User: The target is 4a-hydroxytetrahydrobiopterin dehydratase from Candidatus Kaiserbacteria.

Target sequence: MKKKLSKKELDNELRSLTHSWKFNTAHTSITLTFDHIGYIDALILVSKLVVYAEVHQQSPIITLNRDKIKISILALDKVGLTKEIFNFARLIDRLPLSTVTKRR

Starting minibinder: DDLTFQIRFERDKNGKGHIRLGGEDASDLKILARELIPIAEKLKLNPKYKKVVKEIKEFVEKNPPSAEVLAEAIVKLLKILAALTLKNQ

Here is the predicted structure of the unmutated complex.
Amino acid sequence: MKKKLSKKELDNELRSLTHSWKFNTAHTSITLTFDHIGYIDALILVSKLVVYAEVHQQSPIITLNRDKIKISILALDKVGLTKEIFNFARLIDRLPLSTVTKRR
Amino acid sequence: DDLTFQIRFERDKNGKGHIRLGGEDASDLKILARELIPIAEKLKLNPKYKKVVKEIKEFVEKNPPSAEVLAEAIVKLLKILAALTLKNQ
Repeated sequence: MKKKLSKKELDNELRSLTHSWKFNTAHTSITLTFDHIGYIDALILVSKLVVYAEVHQQSPIITLNRDKIKISILALDKVGLTKEIFNFARLIDRLPLSTVTKRR
Repeated sequence: DDLTFQIRFERDKNGKGHIRLGGEDASDLKILARELIPIAEKLKLNPKYKKVVKEIKEFVEKNPPSAEVLAEAIVKLLKILAALTLKNQ
């Protein structure tokens, strides 16, 4: 049974993510952009996302160009953004890849 | 001027996923395919997977029957690469 998350719960879930995920205005999607990714590394990331999306029953939209990848995860129905969507985003956060955010 | 590719994951009523390359014509898809071929060849694939790579190389050099046929072949290759890269973690 899927539960609609409150605005407070959505904000808490987004805050729990380690990369710079952003809501759209309607709070019906979250989007992450990886900049500074080499094209080959981006294609490897896409291949991993193919498997993760299948296993976790998620339907991301992946936009790829020469030097960045954008991953959008949309609410598919009137339930809105669900916990499962944020669980999927946390898996993406853990992928071993060059990150958008620099670390020391 | 930037070539942009969109990959959509769609689910049927049973939860089965479909991957579609959205809105691209065959020439744009050939560019993506050219980038994927060297990655696949580097992996020393078994004969089954090599057939998919050969099919895509032929589509790049010749006209595919449609952009959708080339897109489906590319999706097969992405799934193969995904399976191989996840096993090596």

Reply: All structures and outcomes here are computed rather than measured, so any verdict on binding rests on how a predicted interface scores.

User: What does the binder mutation Q6->I do?

Reply: It underperforms the starting design in silico. Q6, on the binder's first strand, lies against target I61 and hydrogen-bonds to T63. Isoleucine cannot make that side-chain bond, which may be why the variant has no reliable placement.

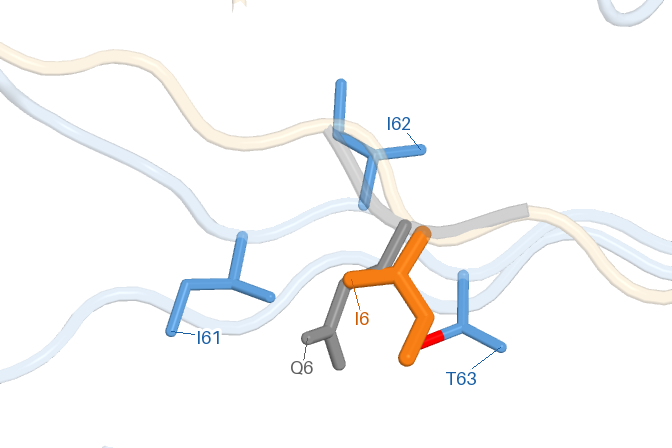
Q6->I near target I61, I62 and T63, with the old side chain gray, the new one orange and target residues blue. Throughout, dashed lines are the polar contacts of just the one model drawn; the description keeps to bonds found in a majority of the models.

User: And E10->L, on the same strand?

Reply: By the model, it is less likely to bind. Neither side chain touches the target consistently, so the contacts leave this unexplained.

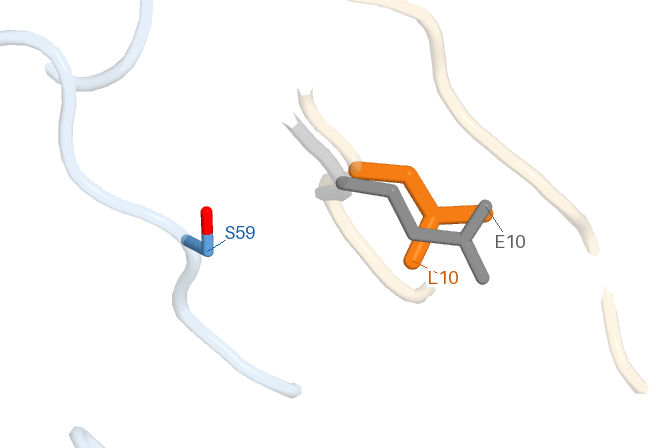
E10->L beside target S59.

User: What about A82->G?

Reply: It outperforms the start by a wide margin in silico and becomes the running best. A82, in the binder's third helix, rests on target S47 and V51, whereas glycine only grazes them. Losing the methyl group probably lets the helices settle closer, since binder L78 gains contact with target S47 and V50. Binder K79 also replaces R11 as the salt-bridge partner of target E54.

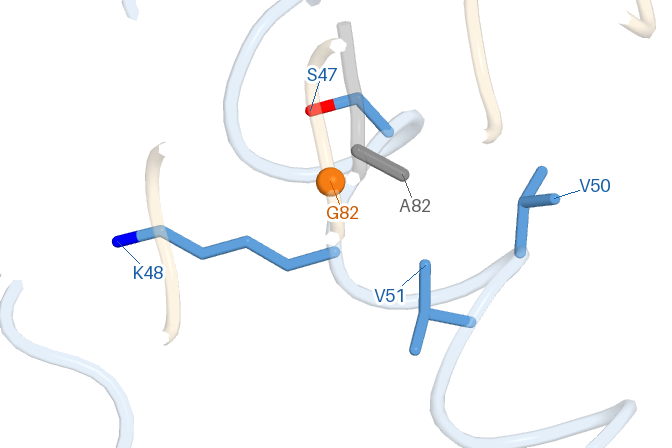
A82->G facing target S47, K48, V50 and V51.

User: How does F5->Y + I7->V + R8->N + I19->V fare?

Reply: It underperforms the running best in silico. Binder positions 5 and 7 keep their backbone hydrogen bonds to target L64 and I62. However, N8 only brushes target I61, where R8 packs, and V19 loses isoleucine's faint touch on target V50. Thinner packing may be the cost, though no single mutation can be blamed.

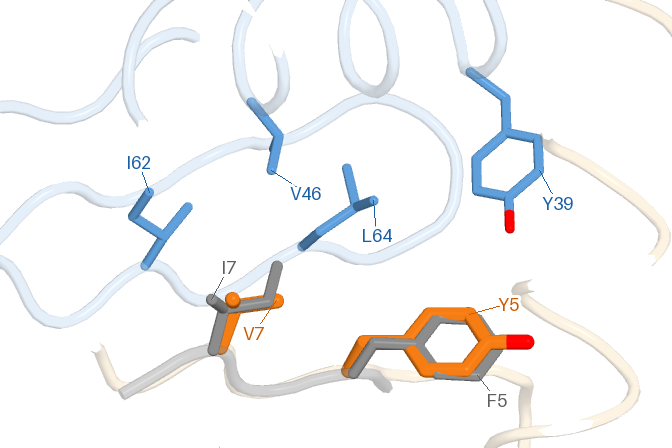
F5->Y and I7->V with target Y39, V46, I62 and L64.

User: What happens with L78->A?

Reply: Binding becomes far less likely, by the model. Binder L78 covers V46, S47 and V50 on the target's helix, and with alanine no dependable pose emerges. A methyl group is presumably too small to fill this largely nonpolar patch.

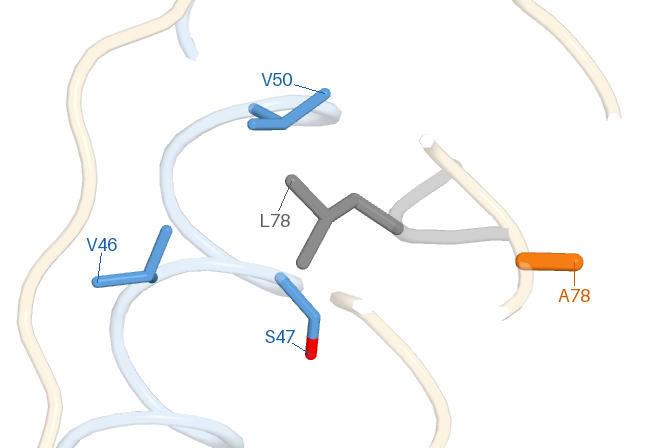
L78->A, laid onto the earlier pose, with target V46, S47 and V50.

User: And its neighbor, K79->L?

Reply: The two designs are about level in silico, so K79 stays. Leucine trades the salt bridge to target E54 for packing on V50. Binder R11 picks up E54 again, which may compensate.

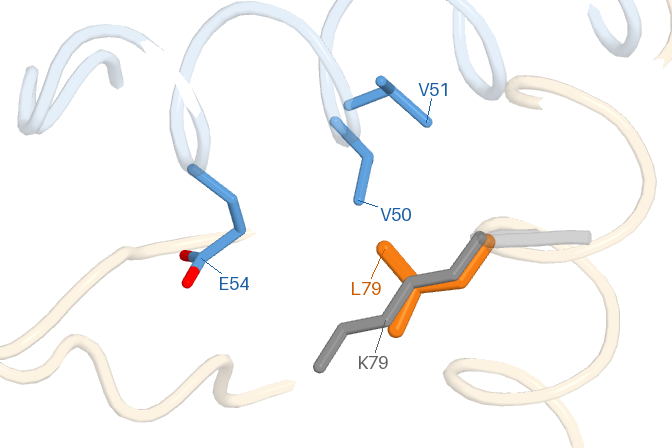
K79->L near target V50, V51 and E54.

User: What does Q89->L do?

Reply: The model makes it less likely to bind. Q89, the binder's terminal residue, hydrogen-bonds to target K48 and leans on P96. Leucine holds neither contact, suggesting that a polar group tethers this end.

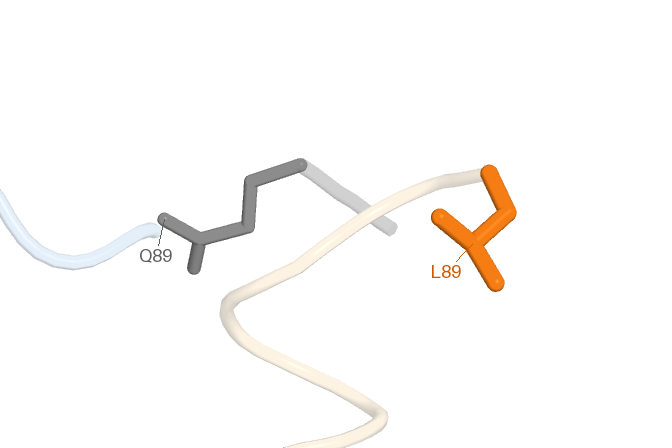
Q89->L, with the old binder laid onto the new pose and no target residue near enough to draw.

User: How about Q6->N + F9->D + E35->Y + I39->R?

Reply: It underperforms badly in silico, and the model cannot place it with confidence. Binder F9 normally nestles among target V50, A53, S59 and P60, and binder I39 against I40, L43 and I44, so both mutations put charge on largely nonpolar surfaces. The set also shortens Q6 and removes binder E35's salt bridge to target R66. Any of these could contribute.

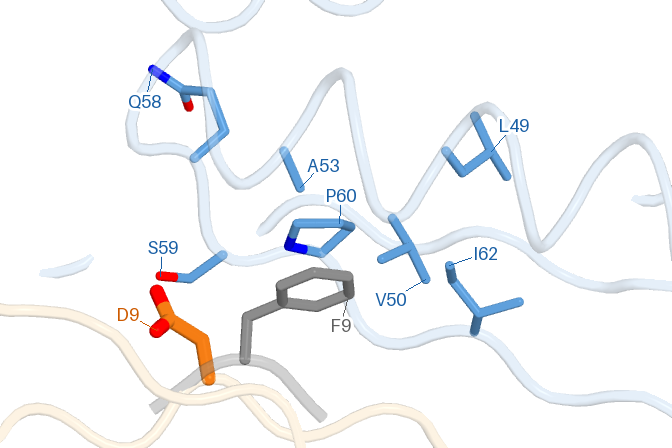
F9->D, laid onto the earlier pose, among target V50, A53, S59, P60 and I62.

User: And R8->Q + I39->V + L81->Q + L86->V?

Reply: This set is much less likely to bind, by the model, and has no trustworthy pose. The valines shorten two binder contacts: I39 on target I40, L43 and I44, and L86 on target K48, V51 and Y52. Glutamines replace R8, on target I61, and L81, which skims target S47. Lost hydrophobic contact is a plausible cause, but the effects cannot be separated.

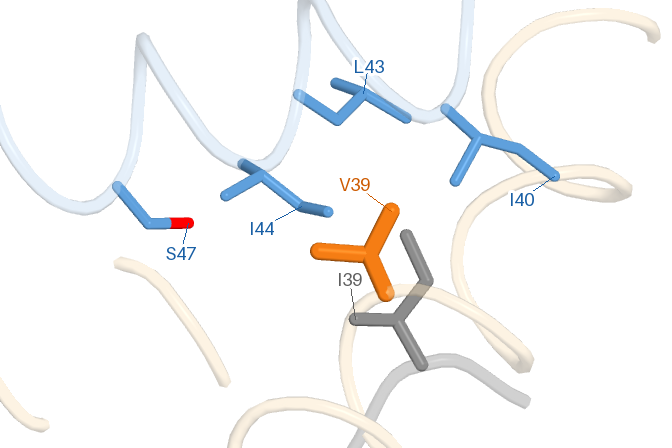
I39->V opposite target I40, L43, I44 and S47.

User: What does F5->Y do alone?

Reply: It outperforms the running best in silico and is carried forward. The backbone bond to target L64 persists, and binder D2 gains contact with target R66. The added hydroxyl has no evident partner, so the reason is unclear. The earlier set containing Y5 probably suffered from its other mutations.

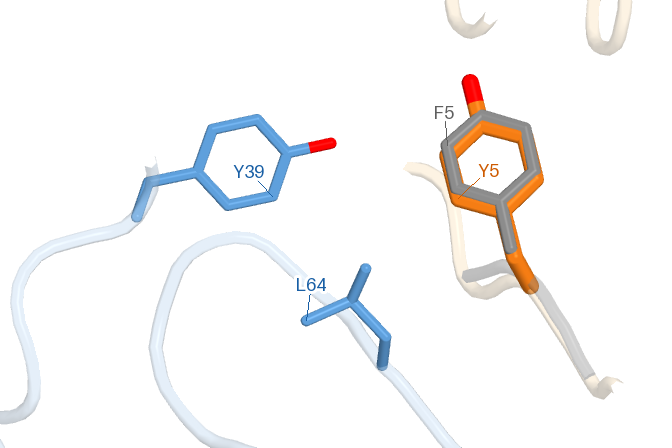
F5->Y beside target Y39 and L64.

User: What about D2->N + E72->D + L78->F + K79->L?

Reply: Predicted binding is about unchanged, and the set is not kept. Binder N2 replaces a like-charge encounter with target D67 by a hydrogen bond, F78 covers the same patch as leucine, and position 72 stays out of contact. Binder L79 gives up target E54 for V50 and V51, while F9 loses its backbone bond to target P60. Gains and losses may cancel.

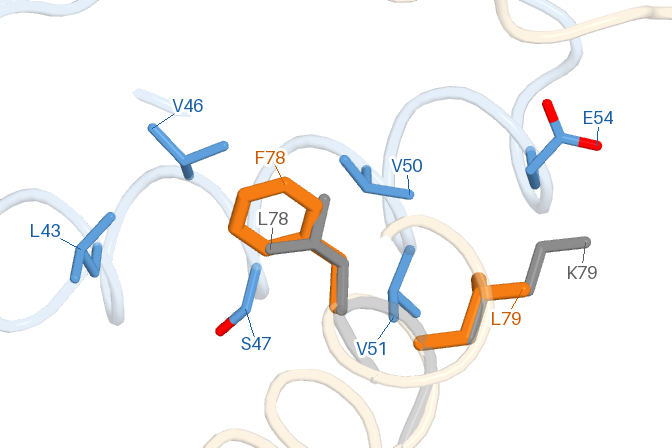
L78->F and K79->L along target V46, S47, V50, V51 and E54.

User: How does L86->Y fare?

Reply: In silico, it underperforms by a large margin. Binder L86 fits against target K48, V51 and Y52, but tyrosine retains only Y52. Binder G82 also loses a backbone hydrogen bond to target S47, and L81 leaves target I44, suggesting that the ring pries the helices apart.

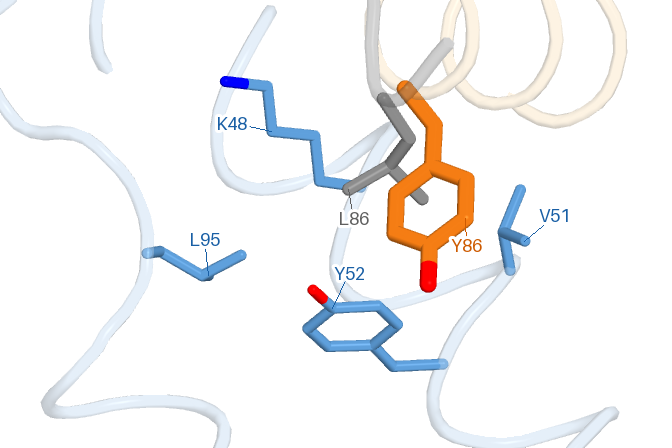
L86->Y with target K48, V51, Y52 and L95.

User: And D1->S + D2->N + G17->R + T85->A?

Reply: By the model, this is more likely to bind, and it becomes the running best. On the binder's second strand, G17 has no steady contact, whereas R17 forms a salt bridge with target E54, hydrogen-bonds to S59 and the backbone of A53 and Q58, and lies along Q57. Binder position 85 moves its contact from target I44 to K48. Removing the two aspartates may ease repulsion near target D67, and binder L3 and T4 gain hydrogen bonds to target N65. The arginine looks influential, but credit belongs to the set.

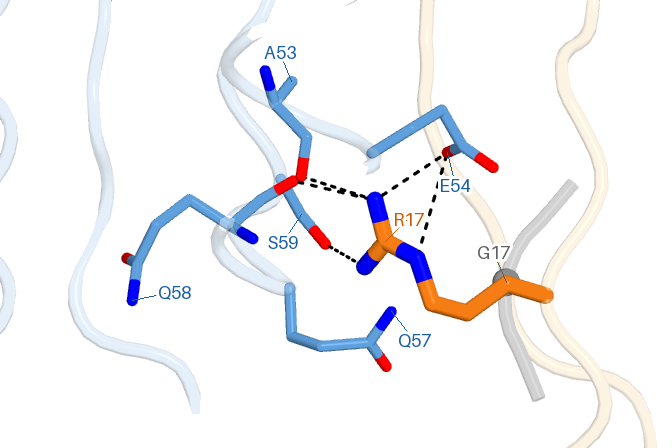
G17->R with target A53, E54, Q57, Q58 and S59.

User: What does R8->K change?

Reply: It performs about equally in silico, so R8 remains. Both side chains lie on target I61, probably through their long aliphatic stems.

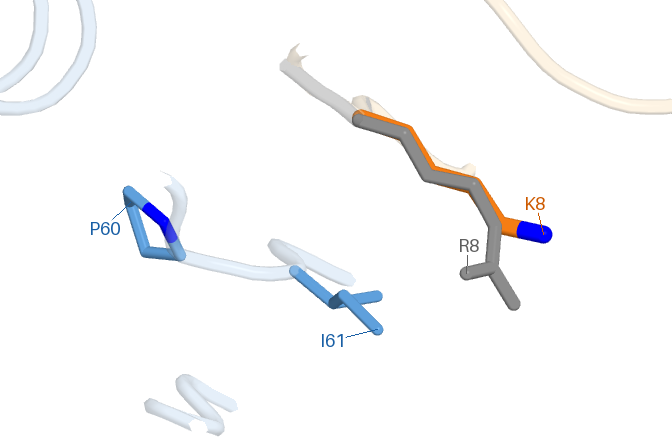
R8->K beside target P60 and I61.

User: What about L78->Y?

Reply: It is about as likely to bind, by the model, and is not adopted. In the running best, L78 packs only on target S47, while tyrosine also reaches V46 and V50. Given the alanine and phenylalanine variants, this position seems to need bulk, with nothing gained beyond leucine.

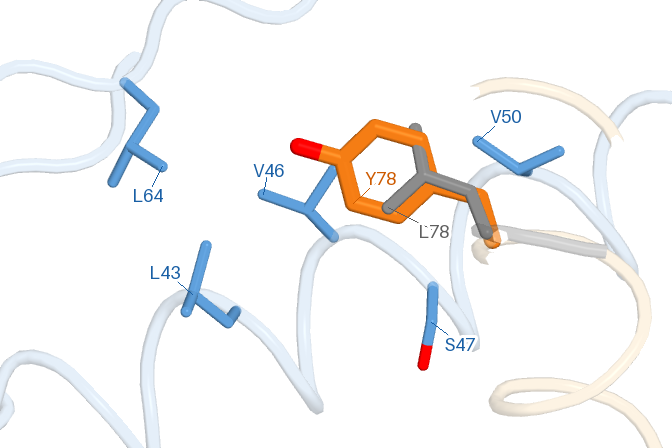
L78->Y against target L43, V46, S47 and V50.

User: And I39->W?

Reply: It heavily underperforms the running best in silico. Isoleucine, in the binder's first helix, sits on target I40 and L43, but tryptophan meets target Y39 instead. The pose shifts, and binder L3 and T4 lose their bonds to target N65. The ring is probably too large for the site.

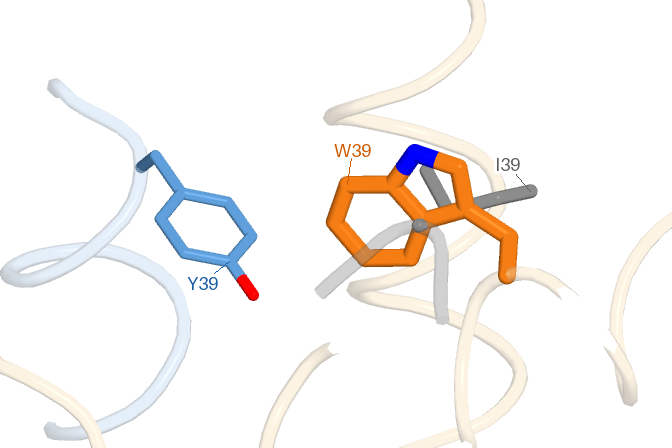
I39->W, with the old binder laid onto the new pose, beside target Y39.

User: Which design comes out best, and what does this target want?

Reply: The best carries D1->S + D2->N + F5->Y + G17->R + A82->G + T85->A. It far outperforms the start in silico, with a confidently predicted interface.

Final sequence: SNLTYQIRFERDKNGKRHIRLGGEDASDLKILARELIPIAEKLKLNPKYKKVVKEIKEFVEKNPPSAEVLAEAIVKLLKILGALALKNQ

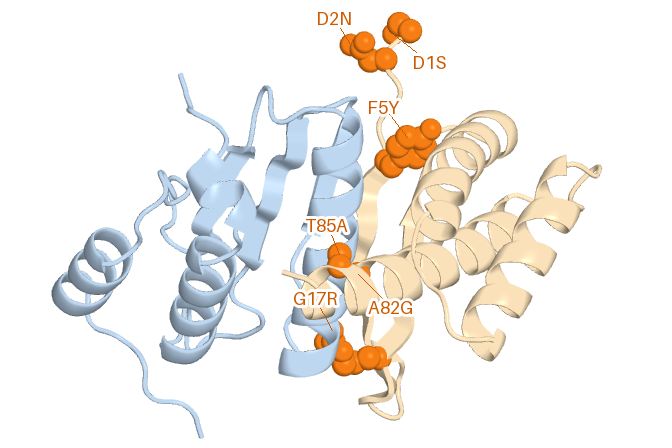
The final complex, with the target pale blue, the binder pale orange and side chains that differ from the start as orange spheres.

The predictions favor a binder strand paired with target I62 and L64 through the backbone of positions 7 and 5. Along it, they favor tyrosine at 5, glutamine at 6 for target T63, and a long side chain at 8 over target I61. F9 sits by target V50 and P60, and the best design has R17 engaging target E54 and the adjoining loop.

Against the target's helix, they favor glycine at binder position 82, leucine or an aromatic at 78, isoleucine at 39 and leucine at 86, with glutamine at 89 reaching target K48. Position 79 accepts lysine or leucine.

The changes to avoid are a small residue at 78, the large rings tried at 39 and 86, and nonpolar replacements at 6, 10 and 89. Charge at 9 or 39 and valine at 39 or 86 also look unfavorable, although that evidence comes only from combined mutations.